The starting design is a 65-residue helical minibinder that sits against a largely loop-formed surface of a DUF1993 domain-containing protein from Pseudoalteromonas. All structures and binding effects described here are computed, and none has been measured.

Target sequence: MTDIIEPFVHYLNQLQAILARDDIKDELLMRRLSPDMFPFHQQVSTAAALSLRCCCPLFNREVANFKRPIVSVADLQEEIDDTLDYLTQLQDVSLDEMPTSITFVAGFTNHTLEPEKYFQLYAWPNFLFHFSMAYAILRAAGIPLGKGDFDGFHRYPAGFSFPS

Starting design: MEEVIALMQKYGLEGEEASEVNYDMSDQPKSATPAELARRIALYADPLPPEGAERIGEAYVRLAQ

Co-folded model of the target and the binder:
Amino acid sequence: MTDIIEPFVHYLNQLQAILARDDIKDELLMRRLSPDMFPFHQQVSTAAALSLRCCCPLFNREVANFKRPIVSVADLQEEIDDTLDYLTQLQDVSLDEMPTSITFVAGFTNHTLEPEKYFQLYAWPNFLFHFSMAYAILRAAGIPLGKGDFDGFHRYPAGFSFPS
Amino acid sequence: MEEVIALMQKYGLEGEEASEVNYDMSDQPKSATPAELARRIALYADPLPPEGAERIGEAYVRLAQ
Repeated sequence: MTDIIEPFVHYLNQLQAILARDDIKDELLMRRLSPDMFPFHQQVSTAAALSLRCCCPLFNREVANFKRPIVSVADLQEEIDDTLDYLTQLQDVSLDEMPTSITFVAGFTNHTLEPEKYFQLYAWPNFLFHFSMAYAILRAAGIPLGKGDFDGFHRYPAGFSFPS
Repeated sequence: MEEVIALMQKYGLEGEEASEVNYDMSDQPKSATPAELARRIALYADPLPPEGAERIGEAYVRLAQ
């Protein structure tokens, strides 16, 4: 793996830009796609946490944890800012030796995977899952997000829009 | 861990919320008090009765023994 931090930083910056929109209000924090799924704020917080749960063990570090009470969009922005600050500091650190395996808890079960599989099968897909759920909640609430708000690559001229 | 799971079931903490609580608790220092753990648990399970967060926090302290 050449750079595992860059994908997380890229998409966390995208998420931060979404949160900075004028139409993202505190009332959205408790919106859910289903009664048994995480509300918006927890989808966002879990995505941020997963970036750290991936990167910290791979750099032989204790997992940093910036979770805090969320009562406003600003609280989420602060959590993401702290996460980004931590991750960008890791980008300056040389990754000399990865551990040979990562042990982690998912649900109530301990698992062990090699670093590449941990990233590819667990941490990265779960990060994208929660970001996608956050995106979907906003779309369902009528926020006019497009693919470029998610990935940062799809760009359209000013004033250009697509129906739906 | 059976005690923790039973309390989670009793107070309706299930699914992804229970999973995230369990992860957060495994990351806490062994010196954490039941009150500190209860405050962390409340971050995930809204609403959870304060009694539930306290009982689950106490069970995690016992589990760490």

Binder residues M1, I5, M8, A18 and N22 gather around target F108, while S19 and N22 hydrogen bond to the backbone of target G107. Along the binder's second helix, E16, E17 and E20 lie against target F38, and target R53 forms a salt bridge with E20 and rests against Y23. In the third helix, binder L43 contacts the target loop of K67, R68 and P69, and binder Y44 meets target K67 and makes a backbone hydrogen bond to target Q42.

Each variant is built on and compared with the reference, the best design so far, which is initially the starting design. Substitutions always refer to the binder.

## Variant 1: S19->A/L43->S

The pair S19->A/L43->S is predicted to be deleterious. Alanine lacks the hydroxyl with which S19 can bond to target G107, and serine offers little of leucine's nonpolar surface to the target's K67–P69 loop. The variant cannot be placed reliably on the target, and either loss could be responsible.

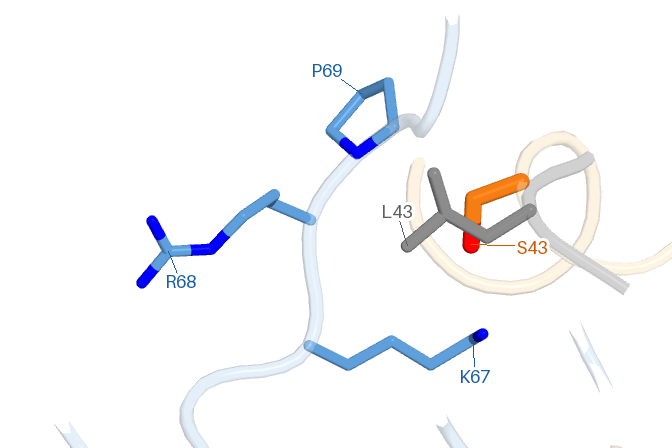
L43->S beside target K67, R68 and P69, with the old side chain in gray, the new one in orange and target residues in blue. Dashes in these pictures mark polar contacts in a single prediction; the text goes by what most predictions agree on, which may be fewer bonds.

## Variant 2: R40->V/L43->E

The calculation disfavors R40->V/L43->E. In the reference, R40 of the third helix only grazes target N65 and K67. Glutamate at position 43 might seem to complement target K67 and R68, but no dependable binding mode emerges. Leucine's nonpolar packing may matter more than charge, although the valine could also contribute.

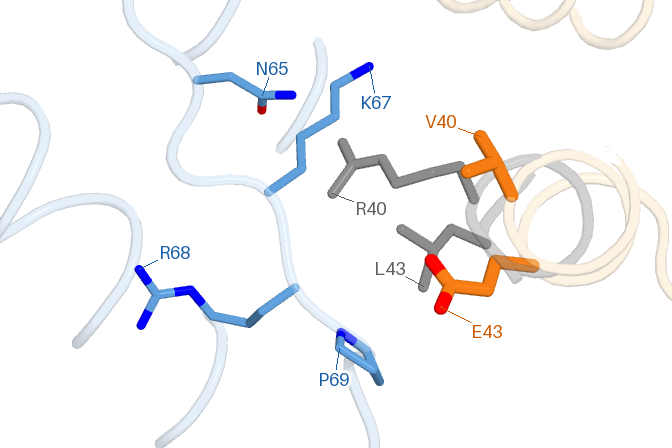
R40->V/L43->E with target N65, K67, R68 and P69.

## Variant 3: L43->I

On its own, L43->I is predicted to be deleterious, and it leaves the binder's position uncertain. Isoleucine preserves leucine's size and hydrophobicity but branches closer to the backbone. This suggests that the fit against target K67, R68 and P69 depends on shape, or that the third helix tolerates such branching poorly.

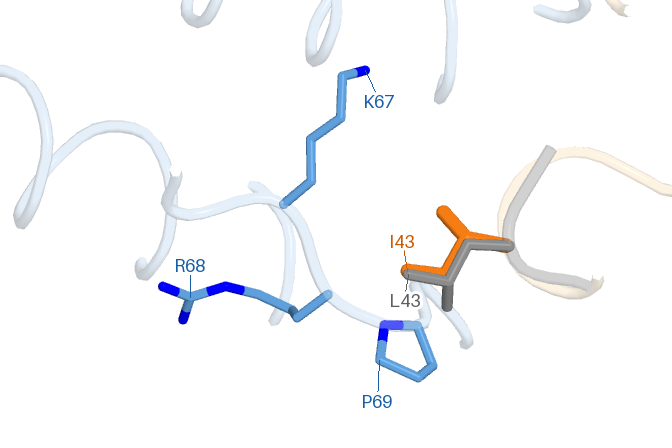
L43->I next to target K67, R68 and P69.

## Variant 4: D24->N

D24->N is predicted to be neutral and is not retained. The aspartate, in the second helix, brushes target N65, and asparagine makes similarly marginal contact with target R53 and N65. Binder Y44 gains a hydrogen bond to N65 without evident benefit. The charge at position 24 appears dispensable in this setting.

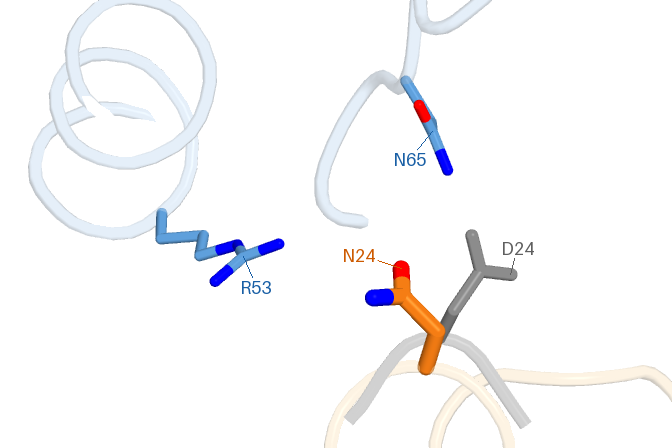
D24->N with target R53 and N65.

## Variant 5: Y23->A/L43->K

Y23->A/L43->K is disfavored by the calculation. Alanine removes the ring that lies against target R53, while lysine brings a positive charge toward target K67 and R68. Lost packing and repulsion are both plausible causes, but the substitutions come together and the modelled complex is too uncertain to separate them.

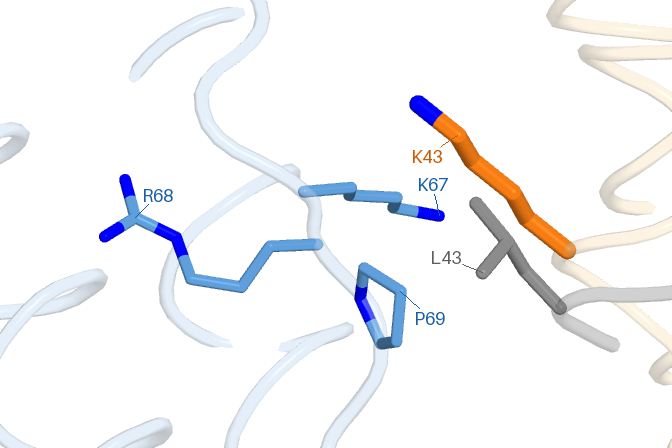
L43->K beside target K67, R68 and P69.

## Variant 6: E20->Y/R40->Y

A deleterious effect is predicted for E20->Y/R40->Y. Tyrosine cannot reproduce the salt bridge from binder E20 to target R53, and its ring may crowd target F38. Position 40 also acquires a bulky ring at the edge of the interface. No trustworthy arrangement is obtained, and neither substitution can be singled out.

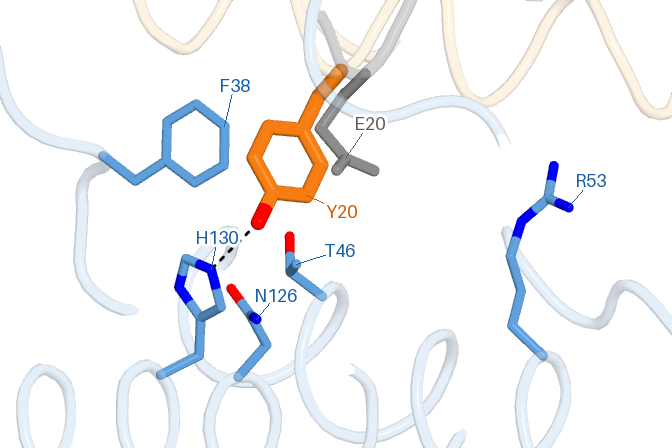
E20->Y among target F38, T46, R53, N126 and H130.

## Variant 7: E17->D

The calculation disfavors E17->D. Glutamate at this second-helix position lies against target F38, whereas the variant has no well-defined placement. Aspartate keeps the charge but is one methylene shorter and less suited to a helix, so reduced reach or helix stability is a likely explanation.

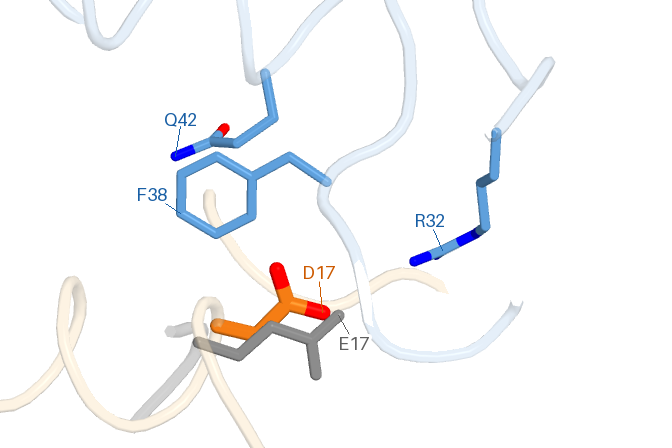
E17->D with target R32, F38 and Q42.

## Variant 8: D46->E

The predicted effect of D46->E is neutral, and the reference stands. In the loop after the third helix, aspartate only skims target M30 and R32. The longer glutamate settles against M30 and hydrogen bonds to target H41, but binder Y44 loses its backbone bond to target Q42. These changes may offset one another.

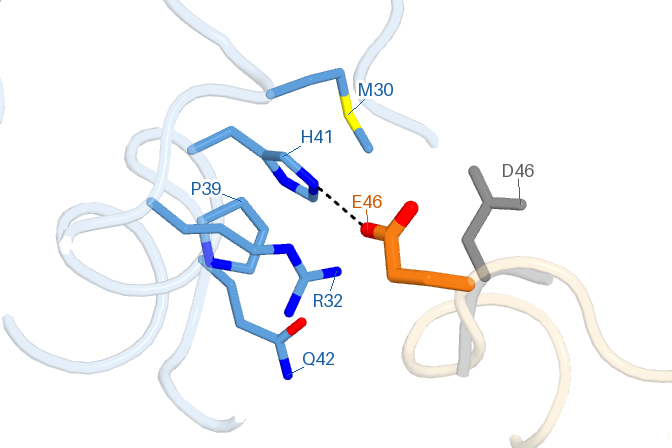
D46->E among target M30, R32, P39, H41 and Q42.

## Variant 9: Y60->V

Y60->V is predicted to be strongly deleterious, with no reliable bound arrangement. Y60, in the binder's fourth helix, makes only glancing contact with target F108, too little to explain so large an effect. Its ring may instead support the binder's fold around F108, in a space that valine cannot fill.

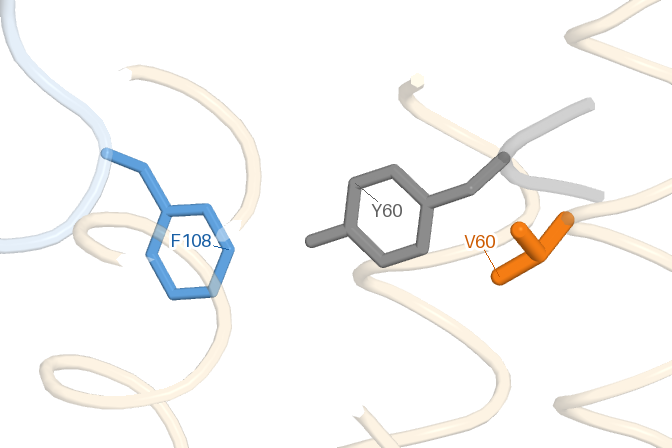
Y60->V near target F108, with the variant laid onto the reference's pose.

## Variant 10: E17->R/L43->Y

Together, E17->R/L43->Y are disfavored by the calculation. Arginine reverses the charge of a residue lying on target F38, and tyrosine presents a larger, flatter side chain to the target's K67–P69 loop. The new contacts cannot be established with confidence. Since both positions are sensitive even to conservative substitutions, either could account for the result.

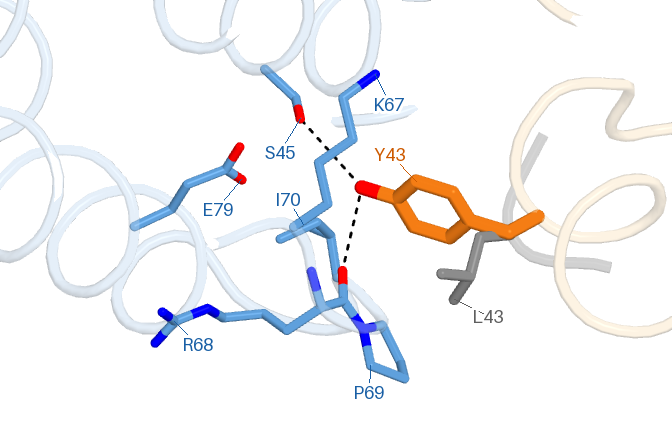
L43->Y with target S45, K67, R68, P69, I70 and E79.

## Variant 11: Y60->R

The calculation strongly disfavors Y60->R and cannot settle on a placement for the binder. As with valine, the faint original contact with target F108 does not explain the penalty. That a small hydrophobic residue and a long charged one both fare so poorly supports a structural role for the tyrosine.

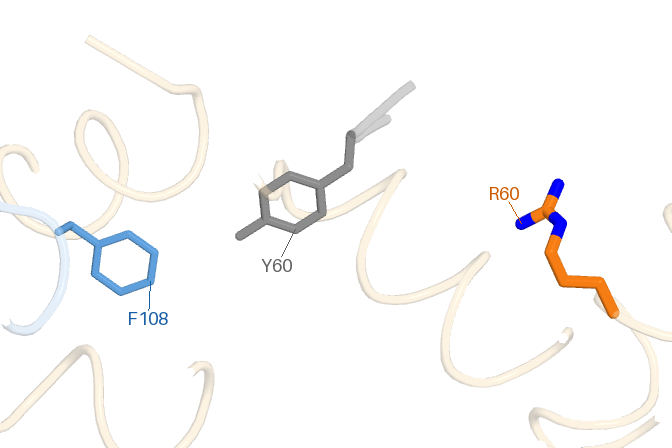
Y60->R and target F108, with the variant superimposed on the reference's pose.

## Variant 12: E14->T

E14->T is predicted to be strongly beneficial, and this variant becomes the reference. Glutamate, in the loop before the second helix, has no persistent target contact, whereas threonine rests against target D36. Binder E16 gains a hydrogen bond to the backbone of target F38 and binder Y23 reaches target V105, although the backbone bond from binder Y44 to target Q42 is lost. Removing a negative charge near D36 plausibly relieves repulsion and lets the loop approach.

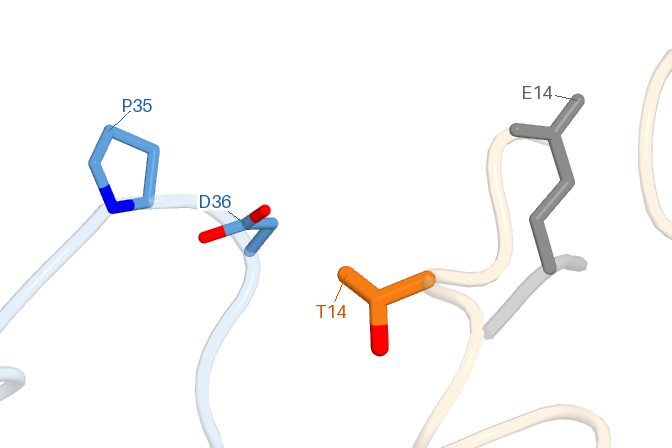
E14->T beside target P35 and D36.

## Variant 13: T14->S

T14->S is neither favored nor disfavored by the calculation, so threonine stays. Serine maintains the contact with target D36 despite lacking a methyl group. The predicted advantage over glutamate therefore seems to come from a short, uncharged side chain more than from threonine's particular shape.

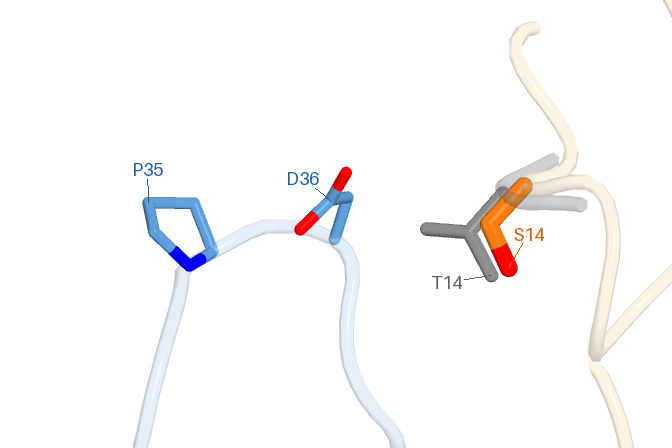
T14->S beside target P35 and D36.

## Variant 14: D27->Q

The calculation favors D27->Q, which joins T14 in the reference. Old and new side chains alike only graze target V63, and binder S19 loses its hydrogen bond to target G107, so the contacts do not explain the gain. Glutamine may stabilize the second helix or sit more comfortably than a carboxylate beside nonpolar V63.

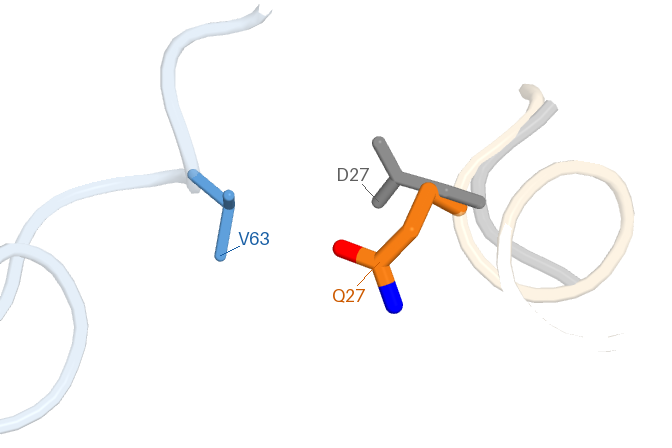
D27->Q near target V63.

## Variant 15: Y23->W/P47->D

A strongly beneficial effect is predicted for Y23->W/P47->D, and both substitutions are carried forward. Tryptophan keeps tyrosine's contacts with target R53 and V105 and extends to target V63, consistent with a larger ring covering more nonpolar surface. In the loop after the third helix, proline has no lasting target contact, whereas aspartate forms a salt bridge with target R32.

Elsewhere, binder S19 regains its hydrogen bond to target G107, and binder D24 gains one to target N65. Binder D46 exchanges a backbone bond to target R32 for a hydrogen bond to target Q42. Each substitution has a plausible contribution, but their shares are unknown.

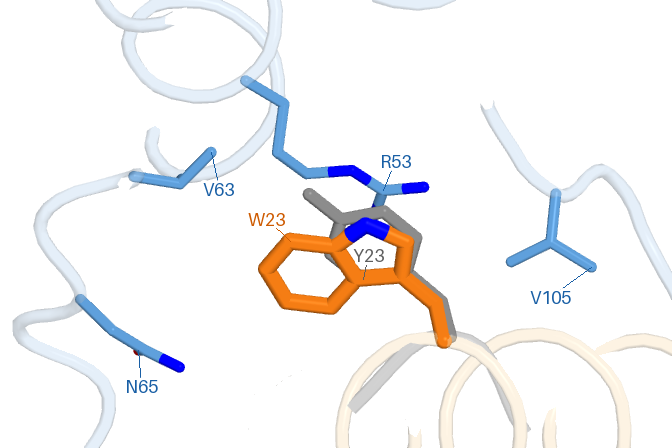
Y23->W among target R53, V63, N65 and V105.

## Variant 16: Y44->S

Y44->S is predicted to be deleterious, so tyrosine is kept. In the current reference it lies against target K67 and again makes a backbone hydrogen bond to target Q42. Serine replaces these with a hydrogen bond to K67, and binder D24 loses its bond to target N65. The new polar contact apparently cannot compensate for an aromatic ring packed along the lysine.

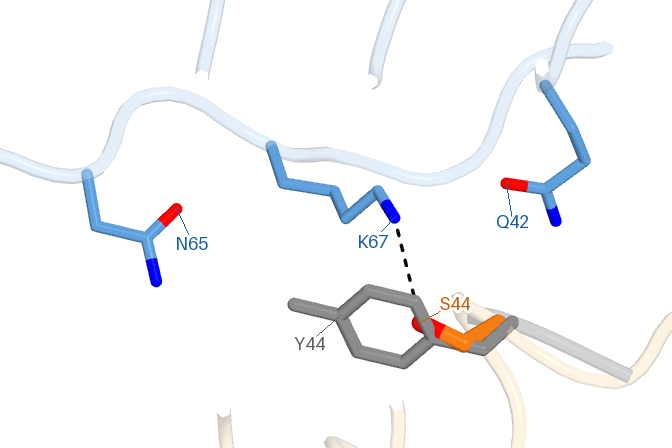
Y44->S with target Q42, N65 and K67.

## Variant 17: T14->N

A neutral outcome is predicted for T14->N, leaving the reference unchanged. Asparagine preserves the contact with target D36 and adds a hydrogen bond to its backbone, without a clear gain. The similar standing of threonine, serine and asparagine fits the inference that a compact, uncharged polar residue is sufficient here.

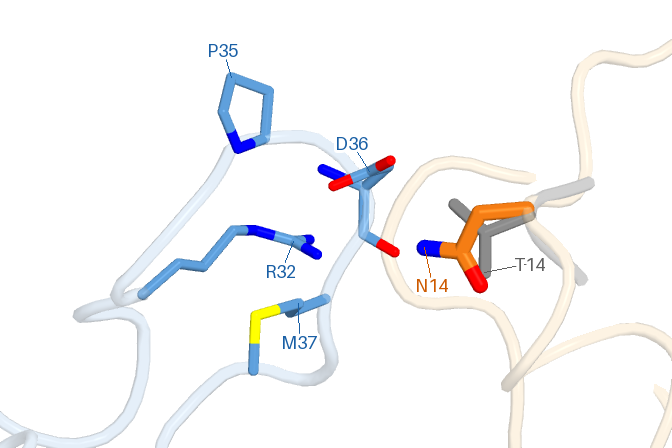
T14->N with target R32, P35, D36 and M37.

## Variant 18: E20->Q

E20->Q is predicted to be neutral and is not adopted. Glutamine still lies against target F38 and replaces the salt bridge to target R53 with a hydrogen bond, while binder S19 loses its bond to target G107. Length and hydrogen bonding thus appear to matter more than formal charge at position 20.

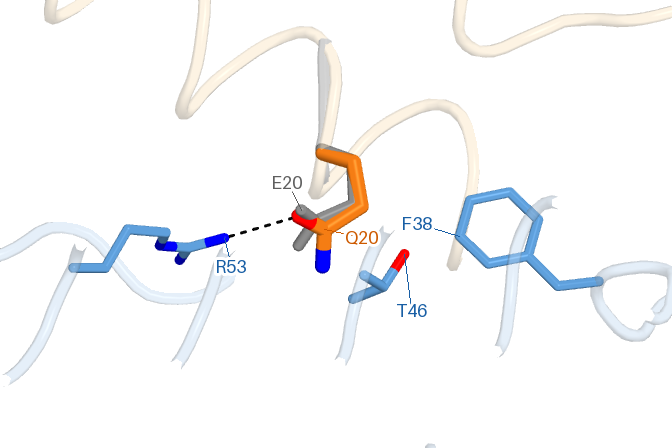
E20->Q with target F38, T46 and R53.

## The final design and the target's preferences

The best design overall is variant 15, which carries E14->T/Y23->W/D27->Q/P47->D. The calculation strongly favors it over the starting design and models its interface with confidence.

Final design: MEEVIALMQKYGLTGEEASEVNWDMSQQPKSATPAELARRIALYADDLPPEGAERIGEAYVRLAQ

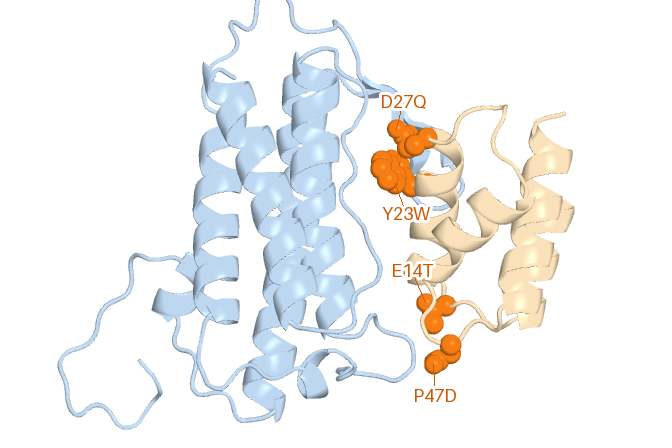
The whole final complex, with the target in pale blue, the binder in pale orange and side chains that differ from the start as orange spheres.

The predictions favor a binder that surrounds target F108 with M1, I5, M8, A18 and N22 and lays its second helix across target F38 and R53, although the role of the F108 cluster rests on modelled contacts alone. Along that helix, they favor glutamate at position 17, glutamate or glutamine at 20, and glutamine over aspartate at 27. At loop position 14, facing target D36, threonine, serine and asparagine serve about equally. Tryptophan at 23, against target R53, V63 and V105, and aspartate at 47, opposite target R32, are favored as a pair. The target's K67–P69 loop is best met by leucine at 43 and tyrosine at 44.

The calculation argues against glutamate beside target D36, against shortening binder E17, and against reshaping L43 or trading the Y44 ring for a small polar group. Above all, it favors keeping binder Y60, whose replacement carries the largest predicted penalties even though it scarcely meets the target.